# Designing a minibinder against a bacterial response regulator

The target was a bacterial DNA-binding response regulator: MPNRAIRILLVDDHMVVRAGLAQVLGAKAGFTVVGEAESGEEALFLCHQHHPHVVLMDVRMQGMGGIGATEAIRKYHPDTRVIALSTFADGSVIAQLLAAGASGFLPKTVSAEDLVDAIKRVHGGETIVHSGPDSREPTQQAASPGDVKLSGQQRRVLALLTKGYTNGEIAAYLGLSLPTARYHVSAILLKLGVSNRAEAAALAERNRLVGEADF

The starting design was a 64-residue minibinder: QMSLEEFMDKFPDEPEKAAEAFGKEWDAKHGDDDEEDEEEYIATLKFLLRLMRFLYLEKLEKEQ

Structure prediction before any mutation:
């Protein structure tokens, strides 16, 4: 087992996500983040400069994109392994990435632990494909919707959802920015274990999760 | 082991600040509040929150 750290290049055009990844990987013994790129073109340049062992490659980027970048990196830097990260586990996209030479595919729903494990295994020569939900992530703790605990603000957001308010209208009503309102709507969907606003509203009305005091 | 909802309840300020920054970047790239993009937004938000939860648990472990 080599004594040196695994050298990682991060490629993602969302700066907040990239910063989070750098912090997580930088906290692990045995990893070193040697560079960060926001495009496939920049990633290819940094592979030449830093010779990373593993590239974490966001699939959906402007320009050449993650698939094109993977192909170019594998062609010009065959000792560099690529793990694709994507919000979707589309079989067609997975096949294209593997054909481009990717050594891994992970949906962005995987845990940080699974990401760390995949990097180690890919560096060790494995090809890793995760295409389904992460069964190791803890499930929602509430036994039923009526048992879900909502804060006062969460109850106000849910109440507005039952009235059909948009994220912009919720933001205006509560004195929040649009991004913050969107976050709270999404957090409620996650907490209730539902997939969309209509399900949340129906569930809230059926189970009396909000009342007049929440307006 | 702490779930995402437990993490968000116990530490509301940091996830909200991160999500606001992420959401501003998201809006600059996508423009409108498009329903077709909502699934991608939620999946990316979950990823960010899982990274933050991991960092919190690592920090808690080191303080012991």
């Amino acid at each position: 087992m080599p004594n040196r750290a695994i050298r990682i290049l991060l490629v993602d055009d969302h700066m907040v996500v990239r910063a989070g990844l750098a912090q997580v990987l930088g906290a692990k013994a045995g990893f070193t983040v040697v560079g960060e790129a926001e495009s496939g073109e920049e990633a290819l340049f940094l592979c030449h400069q830093h010779h990373p062992h593993v590239v974490l490659m966001d699939v959906r980027m402007q320009g050449m994109g993650g698939i094109g970048a993977t192909e170019a990196i594998r062609k010009y830097h065959p000792d560099t392994r690529v793990i694709a990260l994507s919000t979707f586990a589309d079989g067609s996209v997975i096949a294209q990435l593997l054909a481009a030479g990717a050594s891994g595919f992970l949906p962005k729903t995987v845990s940080a632990e699974d990401l760390v494990d995949a990097i180690k295994r890919v560096h060790g020569g494995e090809t890793i494909v995760h295409s389904g939900p992460d069964s190791r992530e803890p499930t929602q703790q509430a036994a039923s919707p009526g048992d879900v605990k909502l804060s006062g603000q969460q109850r106000r957001v849910l109440a507005l959802l039952t009235k059909g308010y948009t994220n912009g209208e919720i933001a205006a009503y509560l004195g929040l920015s649009l991004p913050t309102a969107r976050y709270h709507v999404s957090a409620i969907l996650l907490k209730l274990g539902v997939s969309n606003r209509a399900e949340a509203a129906a569930l809230a009305e059926r189970n009396r999760l909000v009342g007049e005091a929440d307006f | 082991q702490m779930s995402l909802e437990e993490f968000m309840d116990k530490f509301p300020d940091e996830p909200e600040k991160a999500a606001e920054a992420f959401g501003k970047e998201w809006d600059a790239k996508h423009g409108d509040d498009d329903e077709e993009d909502e699934e991608e937004y939620i999946a990316t938000l979950k990823f960010l929150l899982r990274l933050m939860r991991f960092l919190y648990l690592e920090k808690l472990e080191k303080e012991q």

The site spanned two regions of the target. The N-terminal region offered nonpolar side chains, including V16, V17, L21, V24 and F88, bordered by charged ones such as K28 and R60. The C-terminal region presented R182, Y183, L190 and K191. The binder had three helices, and in the starting model helices 2 and 3 each reached both regions.

All structures and binding outcomes here were computed, not measured. Each step was made on the best design so far, called the baseline, and compared with it. Changes always refer to binder residues.

## Step 1: D27I + Y41F + A43M

The binder bearing D27I + Y41F + A43M was predicted to stick to the target far worse than the baseline. Originally, D27 in binder helix 2 formed a salt bridge with target R182. In helix 3, Y41 lay against that same arginine, and A43 against target T87.

The variant could not be placed reliably, so its contacts were unknown. Losing the charge at 27 or crowding the interface with a long methionine might have hurt, but the effects could not be separated. The starting design remained the baseline.

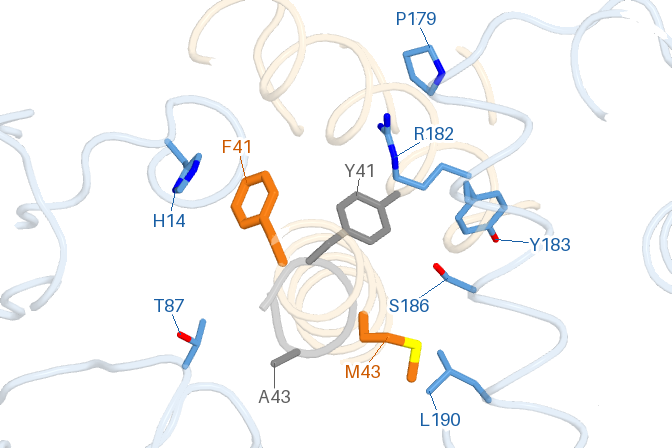
A43M and Y41F, laid onto the earlier design's pose near target T87, R182 and S186, with old side chains in gray, new ones in orange and target residues in blue. In every panel, a dashed line is a polar contact in that particular model; some don't hold up in repeat predictions, and the text doesn't count them.

## Step 2: R50N

The R50N variant's modelled grip on the target was about as tight as before. R50, in binder helix 3, had made a hydrogen bond to the backbone of target T109 and a salt bridge with target E137. The shorter, neutral asparagine made no lasting contact. Binder R53 also lost its bridge to E137, and binder Q1 left target P138. These interactions apparently contributed little on balance. The baseline kept R50.

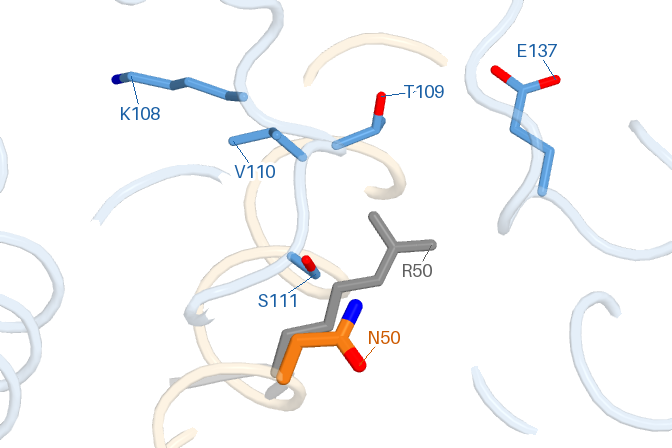
R50N beside target K108, T109 and E137.

## Step 3: K62A

K62A was expected to leave the strength of the complex essentially unchanged. K62, near the end of binder helix 3, had only grazed target A27, and alanine had no consistent partner. Trimming such a peripheral side chain plausibly cost little. The change was not adopted.

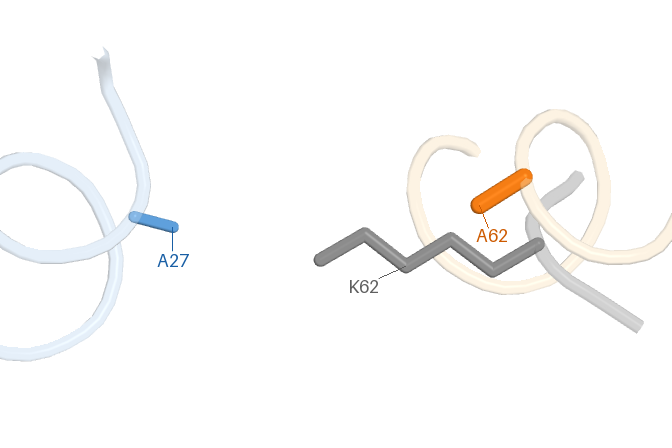
K62A beside target A27.

## Step 4: E16Q + F22Y + E58Y

The short version for E16Q + F22Y + E58Y: no real change in predicted binding. In binder helix 2, Q16 stayed against target Y183 but gave up glutamate's contact with target T180 and hydrogen bond to target H184. Binder Y22 lay against target H14 and V16, as phenylalanine had. In helix 3, Y58 exchanged a salt bridge with target K28 for packing against target A27 and a hydrogen bond to its backbone. Gains and losses may have cancelled, and the baseline stayed as it was.

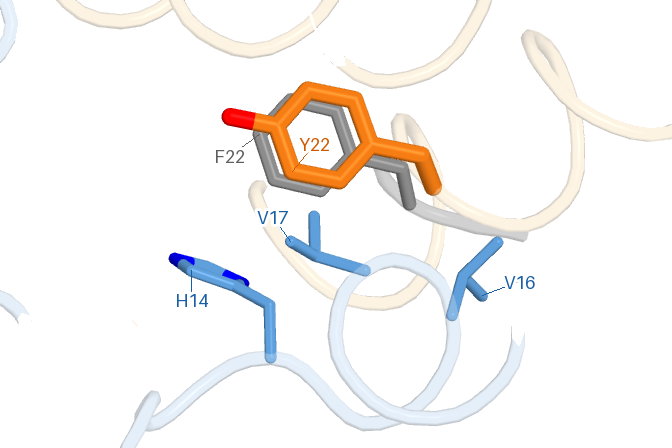
F22Y beside target H14, V16 and V17.

## Step 5: A43I

In terms of computed binding, A43I was an improvement over the baseline. At this position in binder helix 3, alanine had reached only target T87. Isoleucine also reached target F88 and K108. One turn along, binder F47 gained contact with target L85, although binder R50 lost its hydrogen bond to target T109.

The branched nonpolar side chain probably filled space that alanine left open. Since the change came alone, the gain could be assigned to it. A43I was carried into the new baseline.

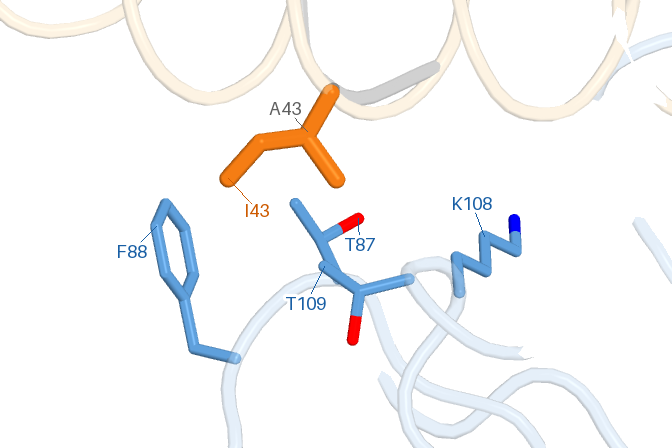
A43I among target T87, F88, K108 and T109.

## Step 6: E16Q

The prediction was that E16Q left binding about the same. As in step 4, binder Q16 kept target Y183 while releasing target T180 and H184. Nearby, binder E20 traded its hydrogen bond with target S177 for contact with target P179 and T180. The bond to H184 thus seemed dispensable, or readily compensated. The baseline kept E16.

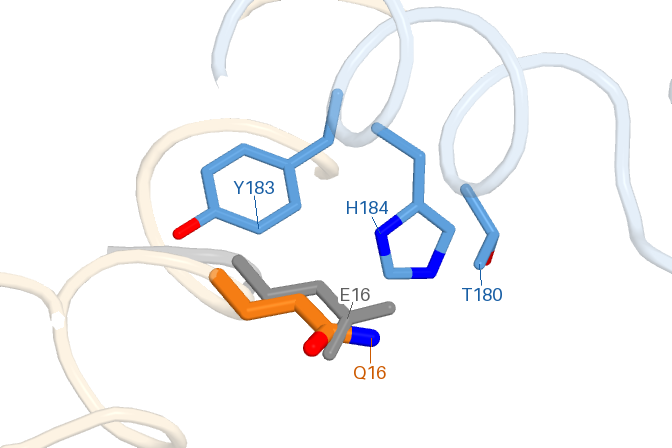
E16Q beside target T180, Y183 and H184.

## Step 7: F54G

The binder bearing F54G was predicted to stick to the target worse than the baseline. The ring of F54, in binder helix 3, had rested against target V24, K28, A112 and E113. Glycine held none of them. The likely cost was lost packing, perhaps compounded by glycine's tendency to destabilize helices. F54 was retained.

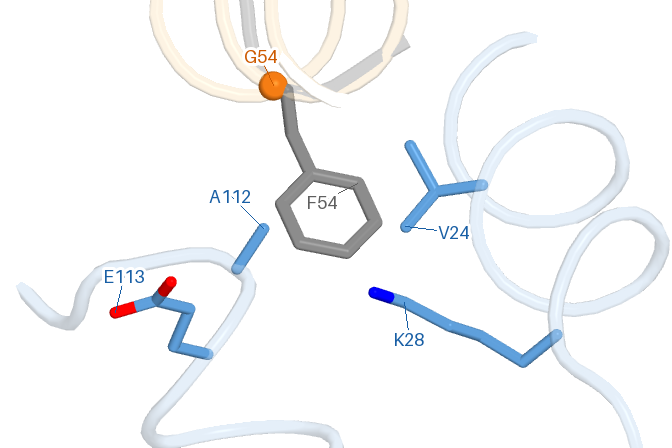
F54G among target V24, K28, A112 and E113.

## Step 8: F47Y

The F47Y variant's modelled grip was looser than before. F47, midway along binder helix 3, had nestled among target V17, L21, L85 and K108. Tyrosine kept these neighbours except L85, and binder F54 lost contact with target K28.

Tyrosine adds only a hydroxyl, but a buried hydroxyl needs room and a hydrogen-bond partner. This largely nonpolar pocket probably accommodated it poorly. The baseline kept F47.

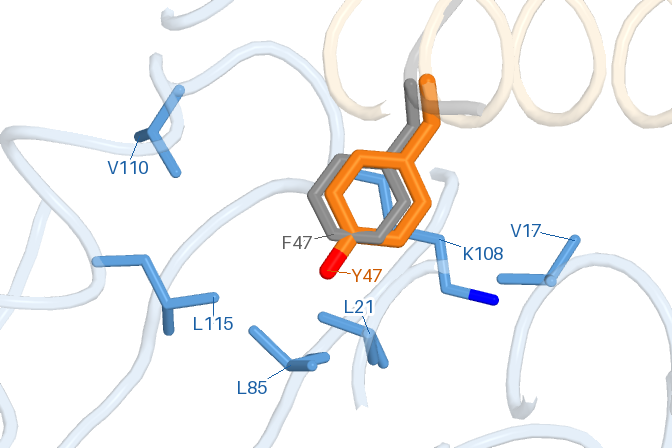
F47Y among target V17, L21, L85 and K108.

## Step 9: D33E + L49R + L55M

D33E + L49R + L55M was expected to weaken the complex greatly. Binder loop residue 33 had no stable partner in either this baseline or the variant. In helix 3, L49 had brushed target Y183, whereas arginine made no lasting contact. M55 kept leucine's contact with target Q23 but lost target V24.

Further away, M8 in binder helix 1 came off target Y183, A187 and L190. One possibility is that a charge at 49 disturbed the packing of the binder's own helices, but no variant tested it alone. All three changes were discarded.

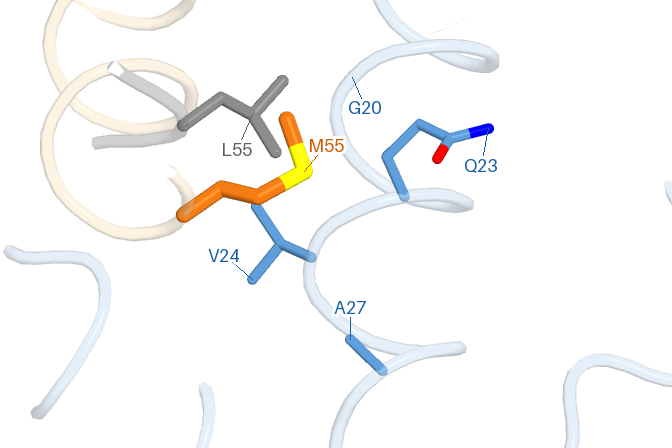
L55M beside target G20, Q23, V24 and A27.

## Step 10: E16Q + A19G + D27E

In terms of predicted binding, E16Q + A19G + D27E was an improvement over the baseline. All three lay in binder helix 2. Q16 again kept only target Y183, and G19 merely skimmed that ring, where alanine had rested against it. E27 preserved the salt bridge with target R182 and, being one methylene longer, also reached target L178 and P179. Elsewhere, binder E38 gained a salt bridge with target R197.

E16Q alone had been neutral, and glutamate's extra reach was a plausible explanation, but a role for G19 or the combination could not be excluded. All three changes entered the baseline.

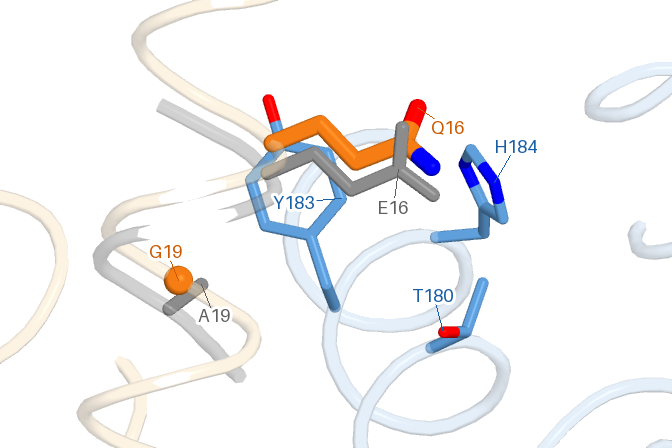
E16Q and A19G beside target T180, Y183 and H184.

## Step 11: F22L + E25D + F47D

In short, F22L + E25D + F47D gave far worse predicted binding. In binder helix 2, F22 had covered target H14, V16 and V17, while E25 hydrogen-bonded to the backbone of target M15 and V16. Binder F47 had occupied the nonpolar pocket.

No dependable model of the variant complex emerged. Burying aspartate in that pocket would be costly, in keeping with step 8, but the smaller side chains at 22 and 25 could also have contributed. The baseline was unchanged.

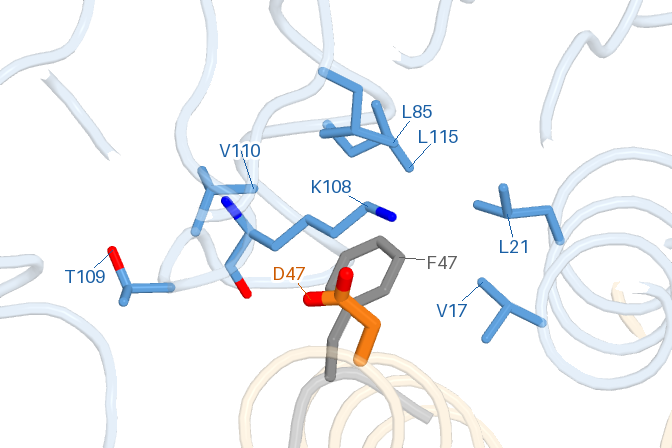
F47D, laid onto the earlier design's pose, among target V17, L21, L85 and K108.

## Step 12: Q16T

The prediction was that Q16T weakened binding. Threonine, like glutamine, lay against target Y183. Binder M8 lost target L190 and binder S3 lost target Q140, but other contacts appeared, including one between binder I42 and target L190. The contacts did not clearly explain the result. Threonine, branched at its beta carbon, may have suited helix 2 less well than either glutamine or glutamate. Q16 stayed.

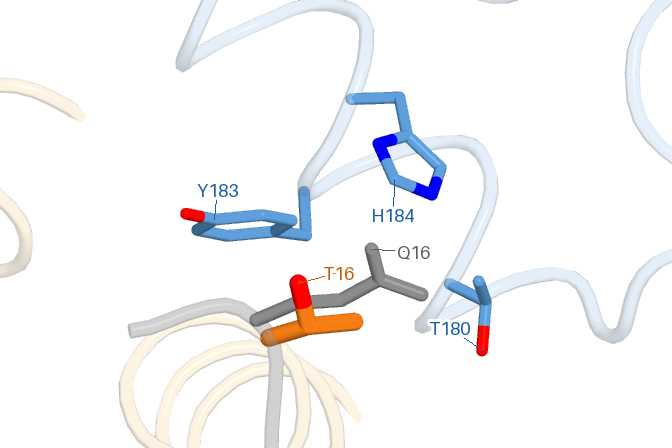
Q16T beside target T180, Y183 and H184.

## Step 13: Q1F + E6Q + E58D

The binder bearing Q1F + E6Q + E58D was predicted to stick less well than the baseline. Q1, at the binder's N terminus, had touched target P138, and E6 in helix 1 had touched target Q140. Neither replacement held its contact. In helix 3, the shorter D58 lost the salt bridge with target K28 and only grazed target A27. Binder E27 also lost its bridge to target R182.

These losses may have added up. The K28 bridge alone was an uncertain explanation, since it had vanished without a net penalty in step 4. None of the changes was kept.

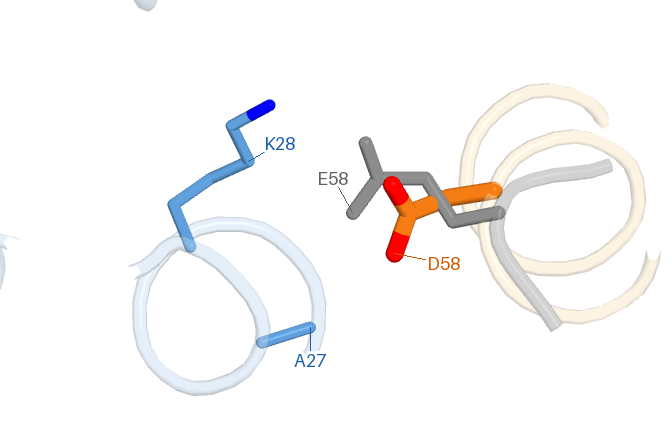
E58D beside target A27 and K28.

## Step 14: Y41F + I42T + L55V

The Y41F + I42T + L55V variant's modelled grip was tighter than before. All three sat in binder helix 3. F41 kept tyrosine's contacts with target R182 and S186, and V55 kept leucine's with target Q23 and V24. I42 had only brushed target S186 and L189, whereas T42 sat against S186 and hydrogen-bonded to it. Binder loop residue D34 also gained a salt bridge with target R197.

Pairing a small hydroxyl side chain with a serine was a plausible source of the gain, although no change was isolated. The result also suggested that Y41F alone had not caused the loss in step 1. All three changes joined the baseline.

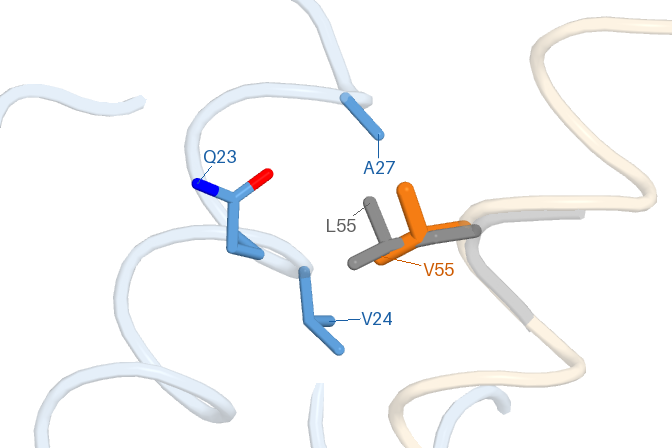
L55V beside target Q23, V24 and A27.

## Step 15: K24A + H30Y + D32P

K24A + H30Y + D32P was expected to weaken the complex severely. The original binder residues had made only glancing contacts: K24 and H30 in helix 2 with target P179 and H14 respectively, and loop residue D32 with target L178 and R182.

The variant's position on the target was uncertain, and those light contacts did not explain so large a loss. Proline might have distorted the loop joining helices 2 and 3, though either other change could have mattered. The baseline stood.

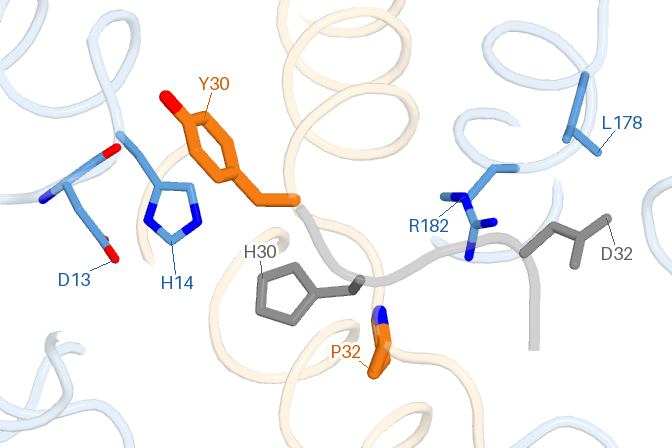
D32P and H30Y, laid onto the earlier design's pose near target D13, H14, L178 and R182.

## Step 16: K46R

The short version for K46R: predicted binding stayed about the same. In binder helix 3, lysine and arginine both lay against target L190, presumably through the hydrocarbon stretch that each provides. In the binder's loop, E35 gained contacts with target T166 and R197 as D34 lost packing there, perhaps an even exchange. The baseline kept K46.

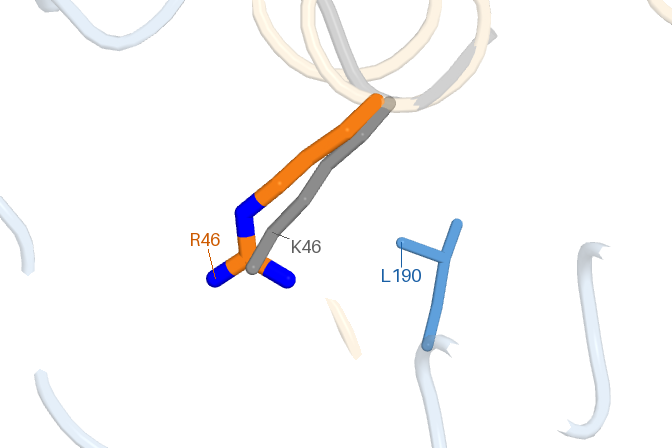
K46R beside target L190.

## The final design

The best design was the one from step 14, with far better predicted binding than the start. It carried E16Q + A19G + D27E + Y41F + I42T + A43I + L55V.

Its sequence was: QMSLEEFMDKFPDEPQKAGEAFGKEWEAKHGDDDEEDEEEFTITLKFLLRLMRFVYLEKLEKEQ

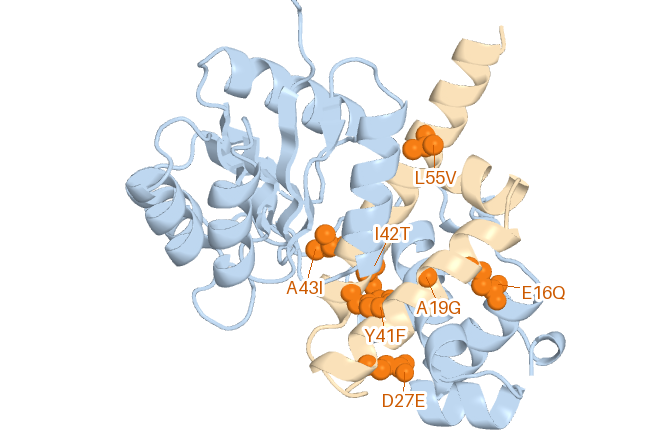
The whole final complex, with the target in pale blue, the binder in pale orange and side chains that differ from the start as orange spheres.

## What this target wants from a binder

The predictions favored a nonpolar face on binder helix 3. The clearest evidence supported isoleucine at 43 against target T87 and F88, phenylalanine at 47 among target V17, L21 and L85, and phenylalanine at 54 over target V24 and A112. Binder L51, valine or leucine at 55, and an aromatic ring at 22 in helix 2 extended this surface, though none was tested alone.

Around it, the favored designs matched polar groups: binder E25 with the backbone of target M15 and V16, binder E27 with target R182, binder T42 with target S186, and binder D34 and E38 with target R197. Support for these came from modelled contacts and combined changes. Glutamate or glutamine served at binder position 16, and lysine or arginine at 46, while 50 and 62 tolerated shorter, neutral side chains.

The predictions disfavored a polar group at binder position 47, removal of the ring at 54, and threonine at 16. With less certainty, they also argued against losing the acid at 27, adding a charge at 49, or putting proline at 32.